The target is a bacterial chorismate mutase, the enzyme that converts chorismate to prephenate on the way to phenylalanine and tyrosine.

Target sequence: MDQPADLAQFRSSIDNIDAALIHILAERFRITKAVGAYKAKHGLPPADKAREAEQIERLRRLAESANLDPEFSEKFLRFIVAEVIRHHEQARS

Starting binder, a 73-residue miniprotein: LERAVHRVLNDPIIHRALRRWTQRHYPGLSDRQVDRRVRRFKRDARRALRERDLDALMLKVGGANQALAEVMQ

Here is the predicted structure of the unmutated complex.
Amino acid sequence: MDQPADLAQFRSSIDNIDAALIHILAERFRITKAVGAYKAKHGLPPADKAREAEQIERLRRLAESANLDPEFSEKFLRFIVAEVIRHHEQARS
Amino acid sequence: LERAVHRVLNDPIIHRALRRWTQRHYPGLSDRQVDRRVRRFKRDARRALRERDLDALMLKVGGANQALAEVMQ
Repeated sequence: MDQPADLAQFRSSIDNIDAALIHILAERFRITKAVGAYKAKHGLPPADKAREAEQIERLRRLAESANLDPEFSEKFLRFIVAEVIRHHEQARS
Repeated sequence: LERAVHRVLNDPIIHRALRRWTQRHYPGLSDRQVDRRVRRFKRDARRALRERDLDALMLKVGGANQALAEVMQ
């Protein structure tokens, strides 16, 4: 077995995962920023607690099927949503 | 976005990690059954990408990360 090549392949695989996560997050914030502009134009509130609850519930089910820690997954989503709401509140100002 | 996600889904190391994860968590499955579950995981991820279901896609990539981390331990 070529252990140096295996190590390089593991590092490349981690880089691929990191790149995918960053691109997904960037796309998500771009979309939610557009939603925030729509909300500001139409006088809609920045937060929608019923929608947030639906998102969290769906995320928890998806995390279980992906064998990802549901507690971490929920914390991650809540952090993202809080940042989205902060941006939406700024759009109204 | 598509290119970065396809690099993950086409990565042979990640594929083997998903197989090993499946074998560990479902120890009674045949090799054919393991392969079918890994293909389903990837199919669901590709569907999430096509539909721009970014939360589902993020969790699939996160699950691939977890499978890789478990193999490395």

The site is mostly helical. One stretch of the target presents the nonpolar Phe10, Ile14, Ile17, Leu21 and Ile24, bordered by Ser13, Asn16 and Arg28. Another runs from Arg58 through a short loop at Asn67 and Leu68 to Ile80. The starting binder lays its fourth helix across both, with further contacts from its first two helices. Every structure and every effect on binding described here is computed, and none is measured.

## Mutant 1: W21L, A56W, N65I

The combination of W21L, A56W and N65I ranks worse than the starting design, which remains the current lead. Binder Trp56 gains contact with target Leu62 and Ile65 stays against target Ile17, but the smaller side chain at binder position 21 nearly loses target Asn67. Binder Val61 also parts from target Ala20 and Leu21, which suggests a poorer seating of the fourth helix.

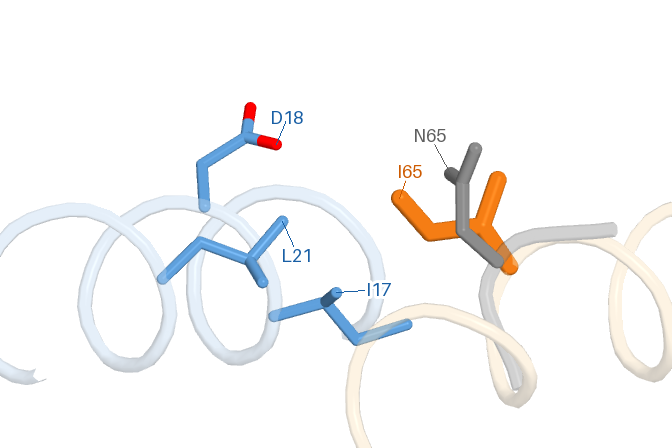
The N65I replacement, with the old side chain in gray, the new one in orange, and target Ile17, Asp18 and Leu21 in blue. Throughout, dashed lines are the polar contacts of just the one model drawn; a bond that most other predictions lack is treated as absent in the text.

## Mutant 2: L59V, K60Y, N65A

Together, L59V, K60Y and N65A leave the ranking about the same and are not kept. Binder Val59 retains target Leu59, Leu62 and Ala63 and adds Leu68. Binder Tyr60 rests on target Ala66, and Ala65 still meets target Ile17, so the smaller side chains appear to preserve the existing packing.

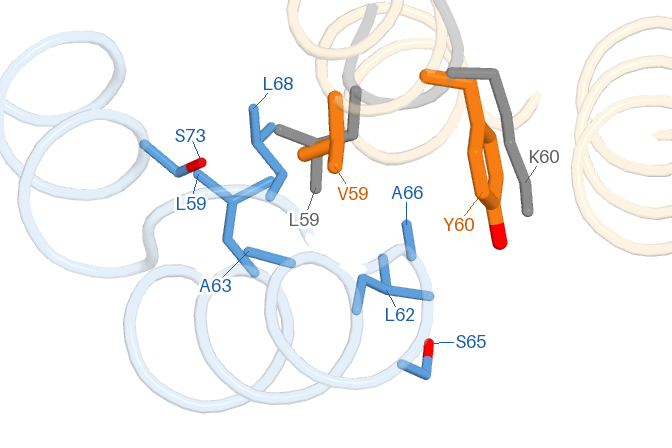
L59V and K60Y beside target Leu59, Leu62, Ala63, Ser65, Ala66 and Leu68.

## Mutant 3: V8S, H25E, R52E

With V8S, H25E and R52E, the binder ranks far worse and cannot be placed reliably on the target. In the current lead, Val8 lies against target Asn16 and Ile17, Arg52 grazes target Glu27, and His25 has no lasting contact. Serine may cover Ile17 poorly, and the new Glu52 may repel Glu27, but these effects cannot be separated.

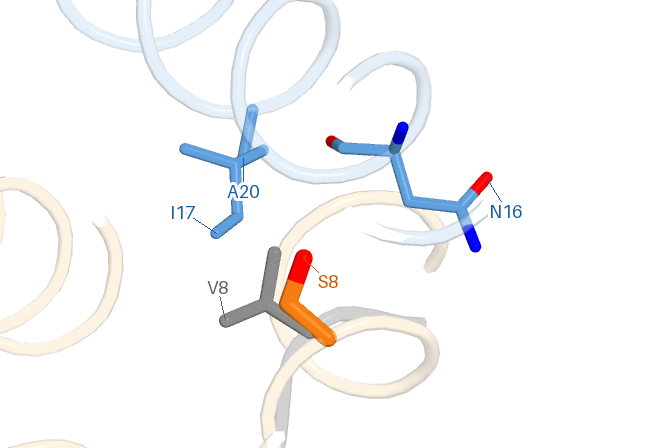
V8S with target Asn16, Ile17 and Ala20.

## Mutant 4: L59I

On its own, L59I is predicted to boost binding, and this mutant becomes the current lead. The isoleucine, in the binder's fourth helix, touches target Leu59, Leu62 and Ala63 just as leucine does. Its branching may fit this nonpolar patch better, though the contacts do not explain the gain.

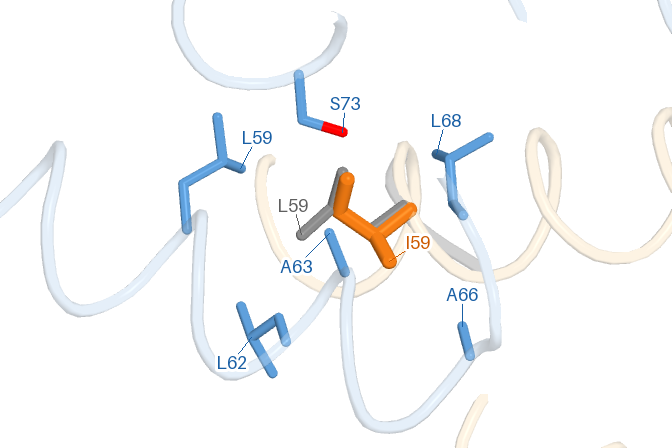
L59I among target Leu59, Leu62, Ala63 and Leu68.

## Mutant 5: A4P, I59V, N65A

A mutant carrying A4P, I59V and N65A ranks level with the current lead and is set aside. Binder Pro4 adds target Ala19 to its contacts with Ala20 and His23, while binder positions 59 and 65 keep their partners. Proline is probably tolerated because it sits near the start of the first helix, where its missing backbone hydrogen matters least.

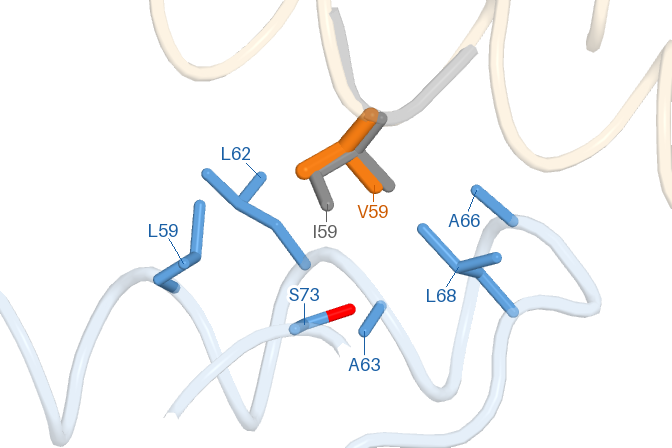
I59V facing target Leu59, Leu62 and Ala63.

## Mutant 6: F41Q, K60Y, G62L

The set F41Q, K60Y and G62L outperforms the current lead in silico, and all three are carried forward. Where glycine only grazes target Leu68, binder Leu62 reaches a hydrophobic cluster of target Leu21, Leu68, Phe72 and Phe76. Binder Gln66 gains a hydrogen bond to the backbone of target Asn67, although Val61 loses target Ile24. Binder Gln41 and Tyr60 make little or no contact, so filling the cluster is the likeliest, though unproven, source of the gain.

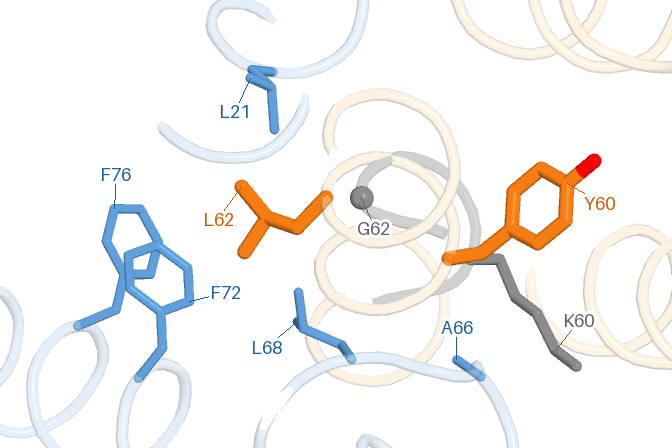
G62L and K60Y with target Leu21, Ala66, Leu68, Phe72 and Phe76.

## Mutant 7: Q66N

Q66N makes no appreciable difference to the ranking and is not adopted. The shorter amide, on the fourth helix, keeps the hydrogen bond to the backbone of target Asn67 but no longer lies against target Leu68. That lost contact seems to contribute little.

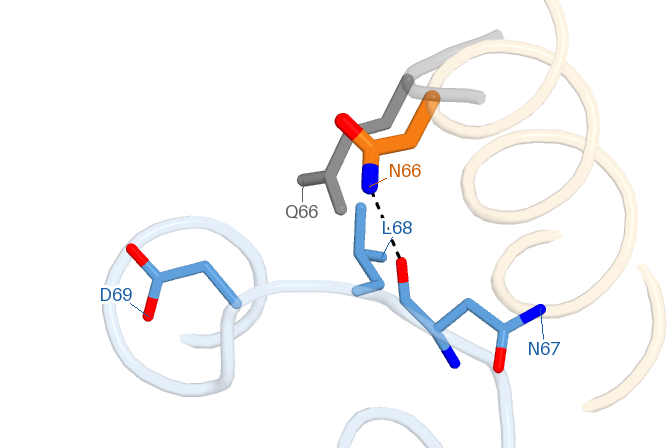
Q66N next to target Asn67, Leu68 and Asp69.

## Mutant 8: I59V

Predicted binding is essentially unchanged by I59V, so the current lead keeps isoleucine. Valine, one carbon smaller, holds on to target Leu59 and Leu62 and gives up target Leu68. A compact nonpolar side chain appears sufficient here.

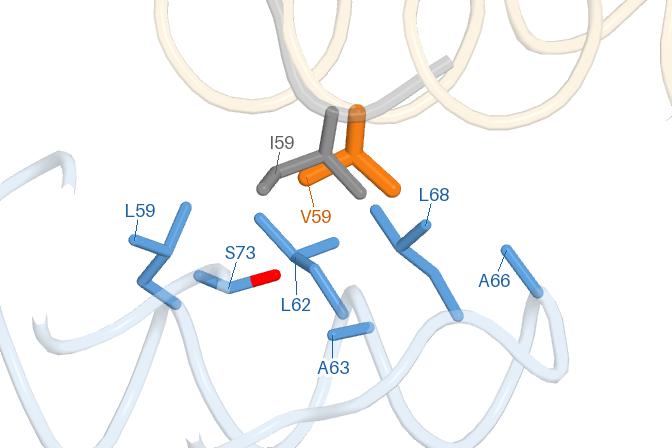
I59V with target Leu59, Leu62 and Leu68.

## Mutant 9: A4E, V61A, L62M

Combining A4E, V61A and L62M gives a rough tie, and the current lead stays. Binder Glu4 adds target Ala20, while Ala61 keeps target Leu21 but loses Ile17 and Ala20. Binder Met62 misses target Leu21 yet still reaches Leu68, Phe72 and Phe76, suggesting that another flexible hydrophobic residue can serve this cluster.

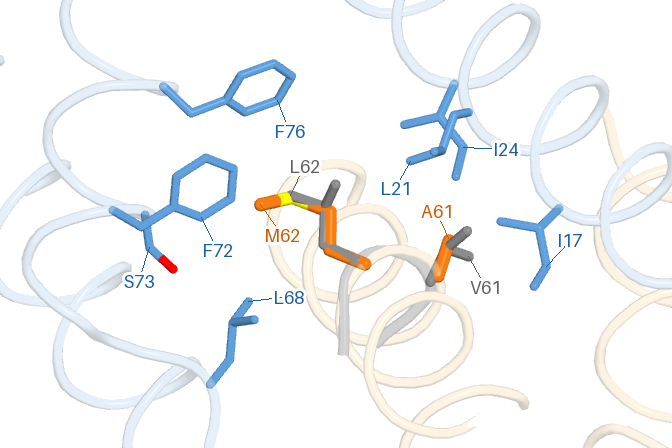
L62M and V61A among target Ile17, Leu21, Leu68, Phe72 and Phe76.

## Mutant 10: L1F, L62P, L68Y

L1F, L62P and L68Y together are predicted to diminish binding sharply, leaving no dependable model of the complex. All three binder leucines sit at the interface: Leu1 on target His23 and Ile24, Leu62 in the hydrophobic cluster, and Leu68 on target Phe10, Ser13, Ile14 and Ile17. Proline in the middle of the fourth helix may distort it, and the bulkier aromatics may also fit badly.

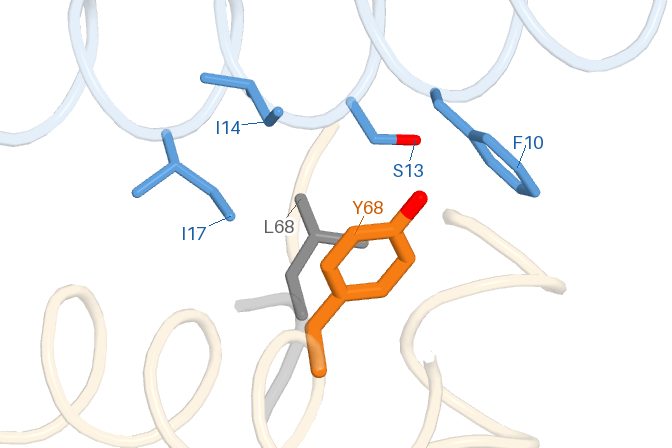
L68Y with target Phe10, Ser13, Ile14 and Ile17.

## Mutant 11: R7S, D53V, I59T

The mutant with R7S, D53V and I59T underperforms in silico and is dropped. Binder Ser7 still touches target Asn16, but replacing Asp53 removes a salt bridge to target Arg58. Binder Thr59 trades target Leu59 and Leu68 for Ala63 and Ala66. Either the lost charge pair or a hydroxyl in a nonpolar patch could account for the decline.

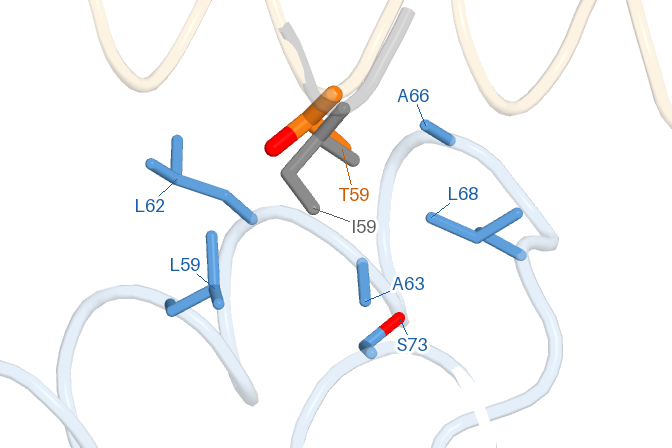
I59T beside target Leu59, Leu62, Ala63, Ala66 and Leu68.

## Mutant 12: Y60W, G63W, L68V

The ranking hardly moves with Y60W, G63W and L68V, and none is retained. Binder Trp60, like the tyrosine, finds no stable partner. Binder Trp63 gains contact with target Ala66, while Val68 only brushes target Phe10, Ile14 and Ile17. Gains and losses may offset each other, or each may be small.

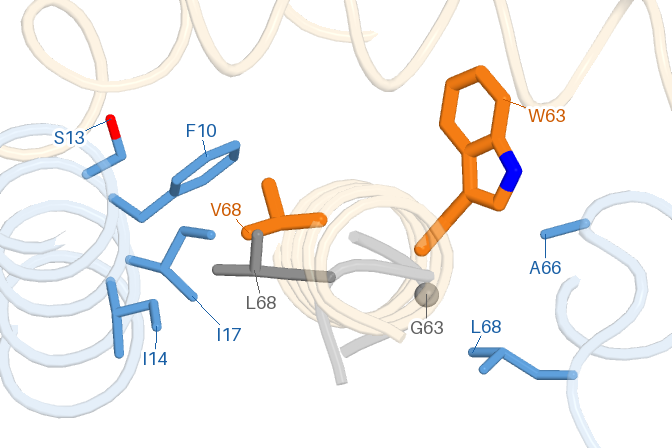
L68V and G63W with target Phe10, Ile14, Ile17, Ala66 and Leu68.

## Mutant 13: Q41F, Q66N, V71Y

Q41F, Q66N and V71Y jointly rank on a par with the current lead, which stands. Binder Phe41 settles against target Ala66, Asn66 keeps the backbone hydrogen bond to target Asn67, and Tyr71 meets target Phe10 as valine does. Binder Leu68 loses Phe10, however, so the larger ring may merely redistribute the packing there.

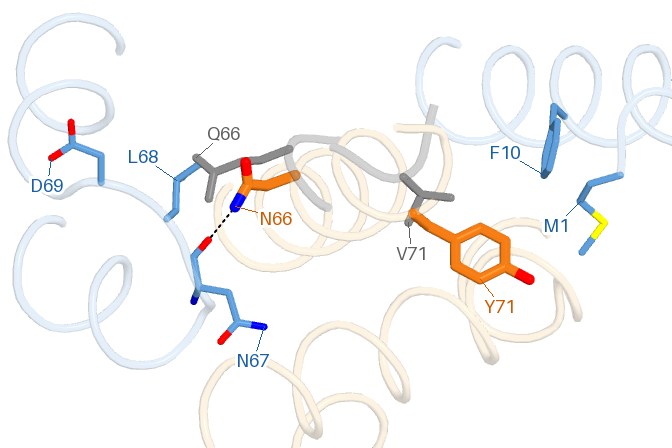
Q66N and V71Y near target Phe10, Asn67 and Leu68.

## Mutant 14: I13K

The single replacement I13K is about neutral in silico and is not taken up. In the second helix, lysine still lies along target Gln9 and Phe10, loses Ser13, and adds a hydrogen bond to Gln9. Its long hydrocarbon stem plausibly stands in for isoleucine at this end of the site.

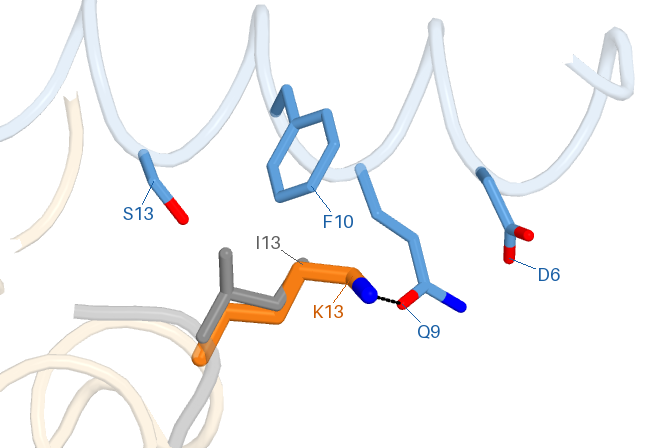
I13K with target Asp6, Gln9, Phe10 and Ser13.

## Mutant 15: L62R

L62R ranks far worse than the current lead and is rejected. Arginine still contacts target Phe72 and Phe76 but loses target Leu21 and Leu68, and the hydrogen bond from binder Gln66 to target Asn67 disappears. New contacts from binder Asp55 and Met58 do not compensate. This lone replacement shows that binder position 62 is sensitive, probably because a charge is costly to bury among nonpolar side chains.

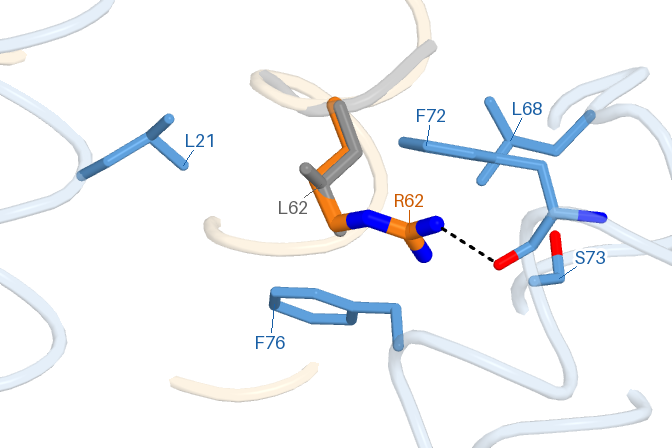
L62R among target Leu21, Leu68, Phe72 and Phe76.

## Mutant 16: Q41F, D44N, I59L

With Q41F, D44N and I59L, the design ranks better and becomes the current lead. On the third helix, binder Phe41 rests against target Ala66 and Asn67, and Asn44 skims target Ser65. Binder Leu59 has the same partners as the isoleucine. Elsewhere, binder Tyr60 gains a hydrogen bond to target Ser65, Met58 reaches target Leu25 and Asp55 reaches target Leu59, while binder Asp11 loses its hydrogen bond to target Asn16.

A closer fit around the target loop may explain the gain, but no replacement is isolated. Q41F brings no net benefit in mutant 13, and mutant 4 favors isoleucine over leucine, so the effect may lie with D44N or the combination.

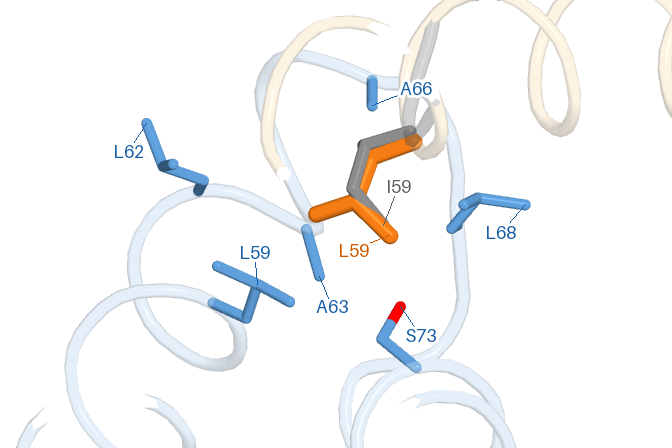
I59L facing target Leu59, Leu62 and Leu68.

## Mutant 17: L68M

L68M leaves predicted binding much as it is, and leucine stays. Methionine keeps target Phe10 but loses Ser13, Ile14 and Ile17. As with valine in mutant 12, this late position in the fourth helix seems to tolerate lighter packing.

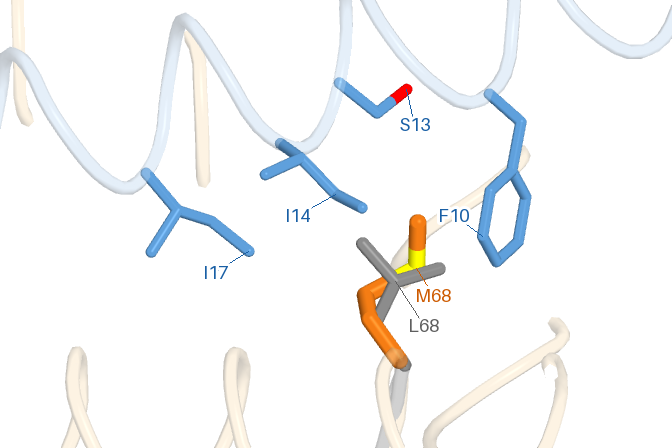
L68M beside target Phe10, Ser13, Ile14 and Ile17.

## Mutant 18: A4K, L57Y, M58I

A4K, L57Y and M58I are together predicted to diminish binding and are discarded. Binder Lys4 exchanges target Ala20 for Ala19, and Tyr57 stays on target Ile24. Binder Ile58 keeps target Ile24 and Phe76 but lacks methionine's reach to Leu25 and Ile80, while binder Val61 loses target Ala20 and Ile24. Thinner packing at the center of the interface is a plausible cause.

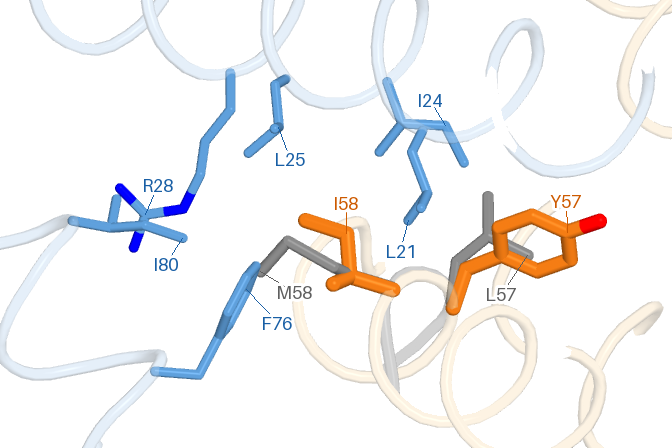
M58I and L57Y with target Ile24, Leu25, Phe76 and Ile80.

## Mutant 19: G63W

Alone, G63W underperforms the current lead in silico, so glycine remains. The tryptophan lies on target Ala66, but binder Phe41 loses target Ala66 and Asn67, and Met58 loses target Ile80. Contacts gained by binder Val5 and Asp11 do not make up for this. The ring may compete with Phe41 for the same surface, which would fit the neutral result in mutant 12, where position 41 is glutamine.

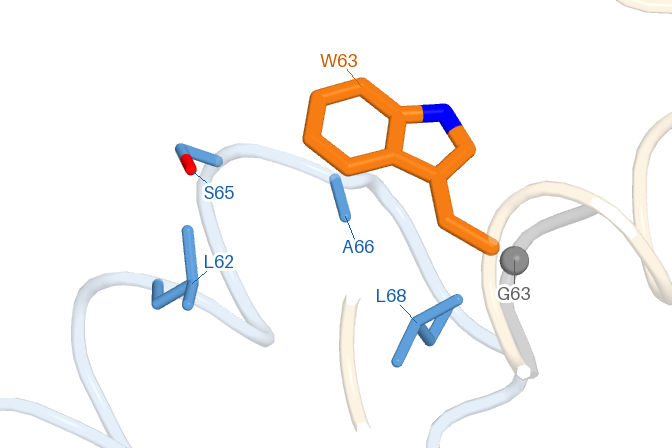
G63W near target Leu62, Ser65, Ala66 and Leu68.

## The best design and what the target wants

Mutant 16 is the best design overall and ranks far better than the start. Its net replacements are D44N, K60Y and G62L, since binder positions 41 and 59 return to their starting residues.

Final sequence: LERAVHRVLNDPIIHRALRRWTQRHYPGLSDRQVDRRVRRFKRNARRALRERDLDALMLYVLGANQALAEVMQ

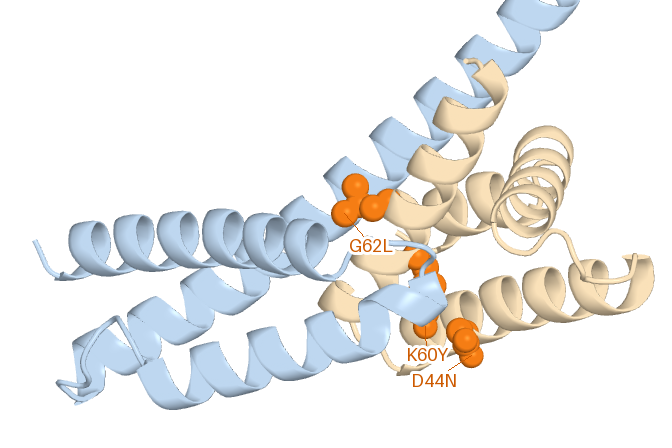
The whole final complex, with the target in pale blue, the binder in pale orange, and side chains that differ from the start as orange spheres.

The predictions favor a binder whose fourth helix presents a continuous nonpolar face. The clearest preference is at binder position 62, where leucine meets target Leu21, Leu68 and Phe76. Methionine appears acceptable there, whereas arginine is strongly disfavored. Binder position 59 accepts leucine, isoleucine or valine, in an order that seems to depend on context. The long Met58 is worth retaining for its reach to target Leu25 and Ile80, although that evidence comes from a combined mutant.

Around this core, the favored design keeps binder Val8 against target Ile17 and pairs binder Arg52, Asp53 and Asp55 with target Glu27, Arg58 and Arg28, respectively. The aromatic Phe41 and Tyr60 of the binder cover target Ser65 to Asn67, apparently helped by the room that Gly63 leaves. Binder positions 13, 66 and 68 are more forgiving, accepting lysine, asparagine and methionine, respectively.

The predictions argue against a positive charge at binder position 62 and against tryptophan at 63 when Phe41 is present. Less directly, because these replacements come in groups, they also discourage proline within the fourth helix, polar residues at binder positions 8 and 59, and removing or reversing the charges at 52 and 53.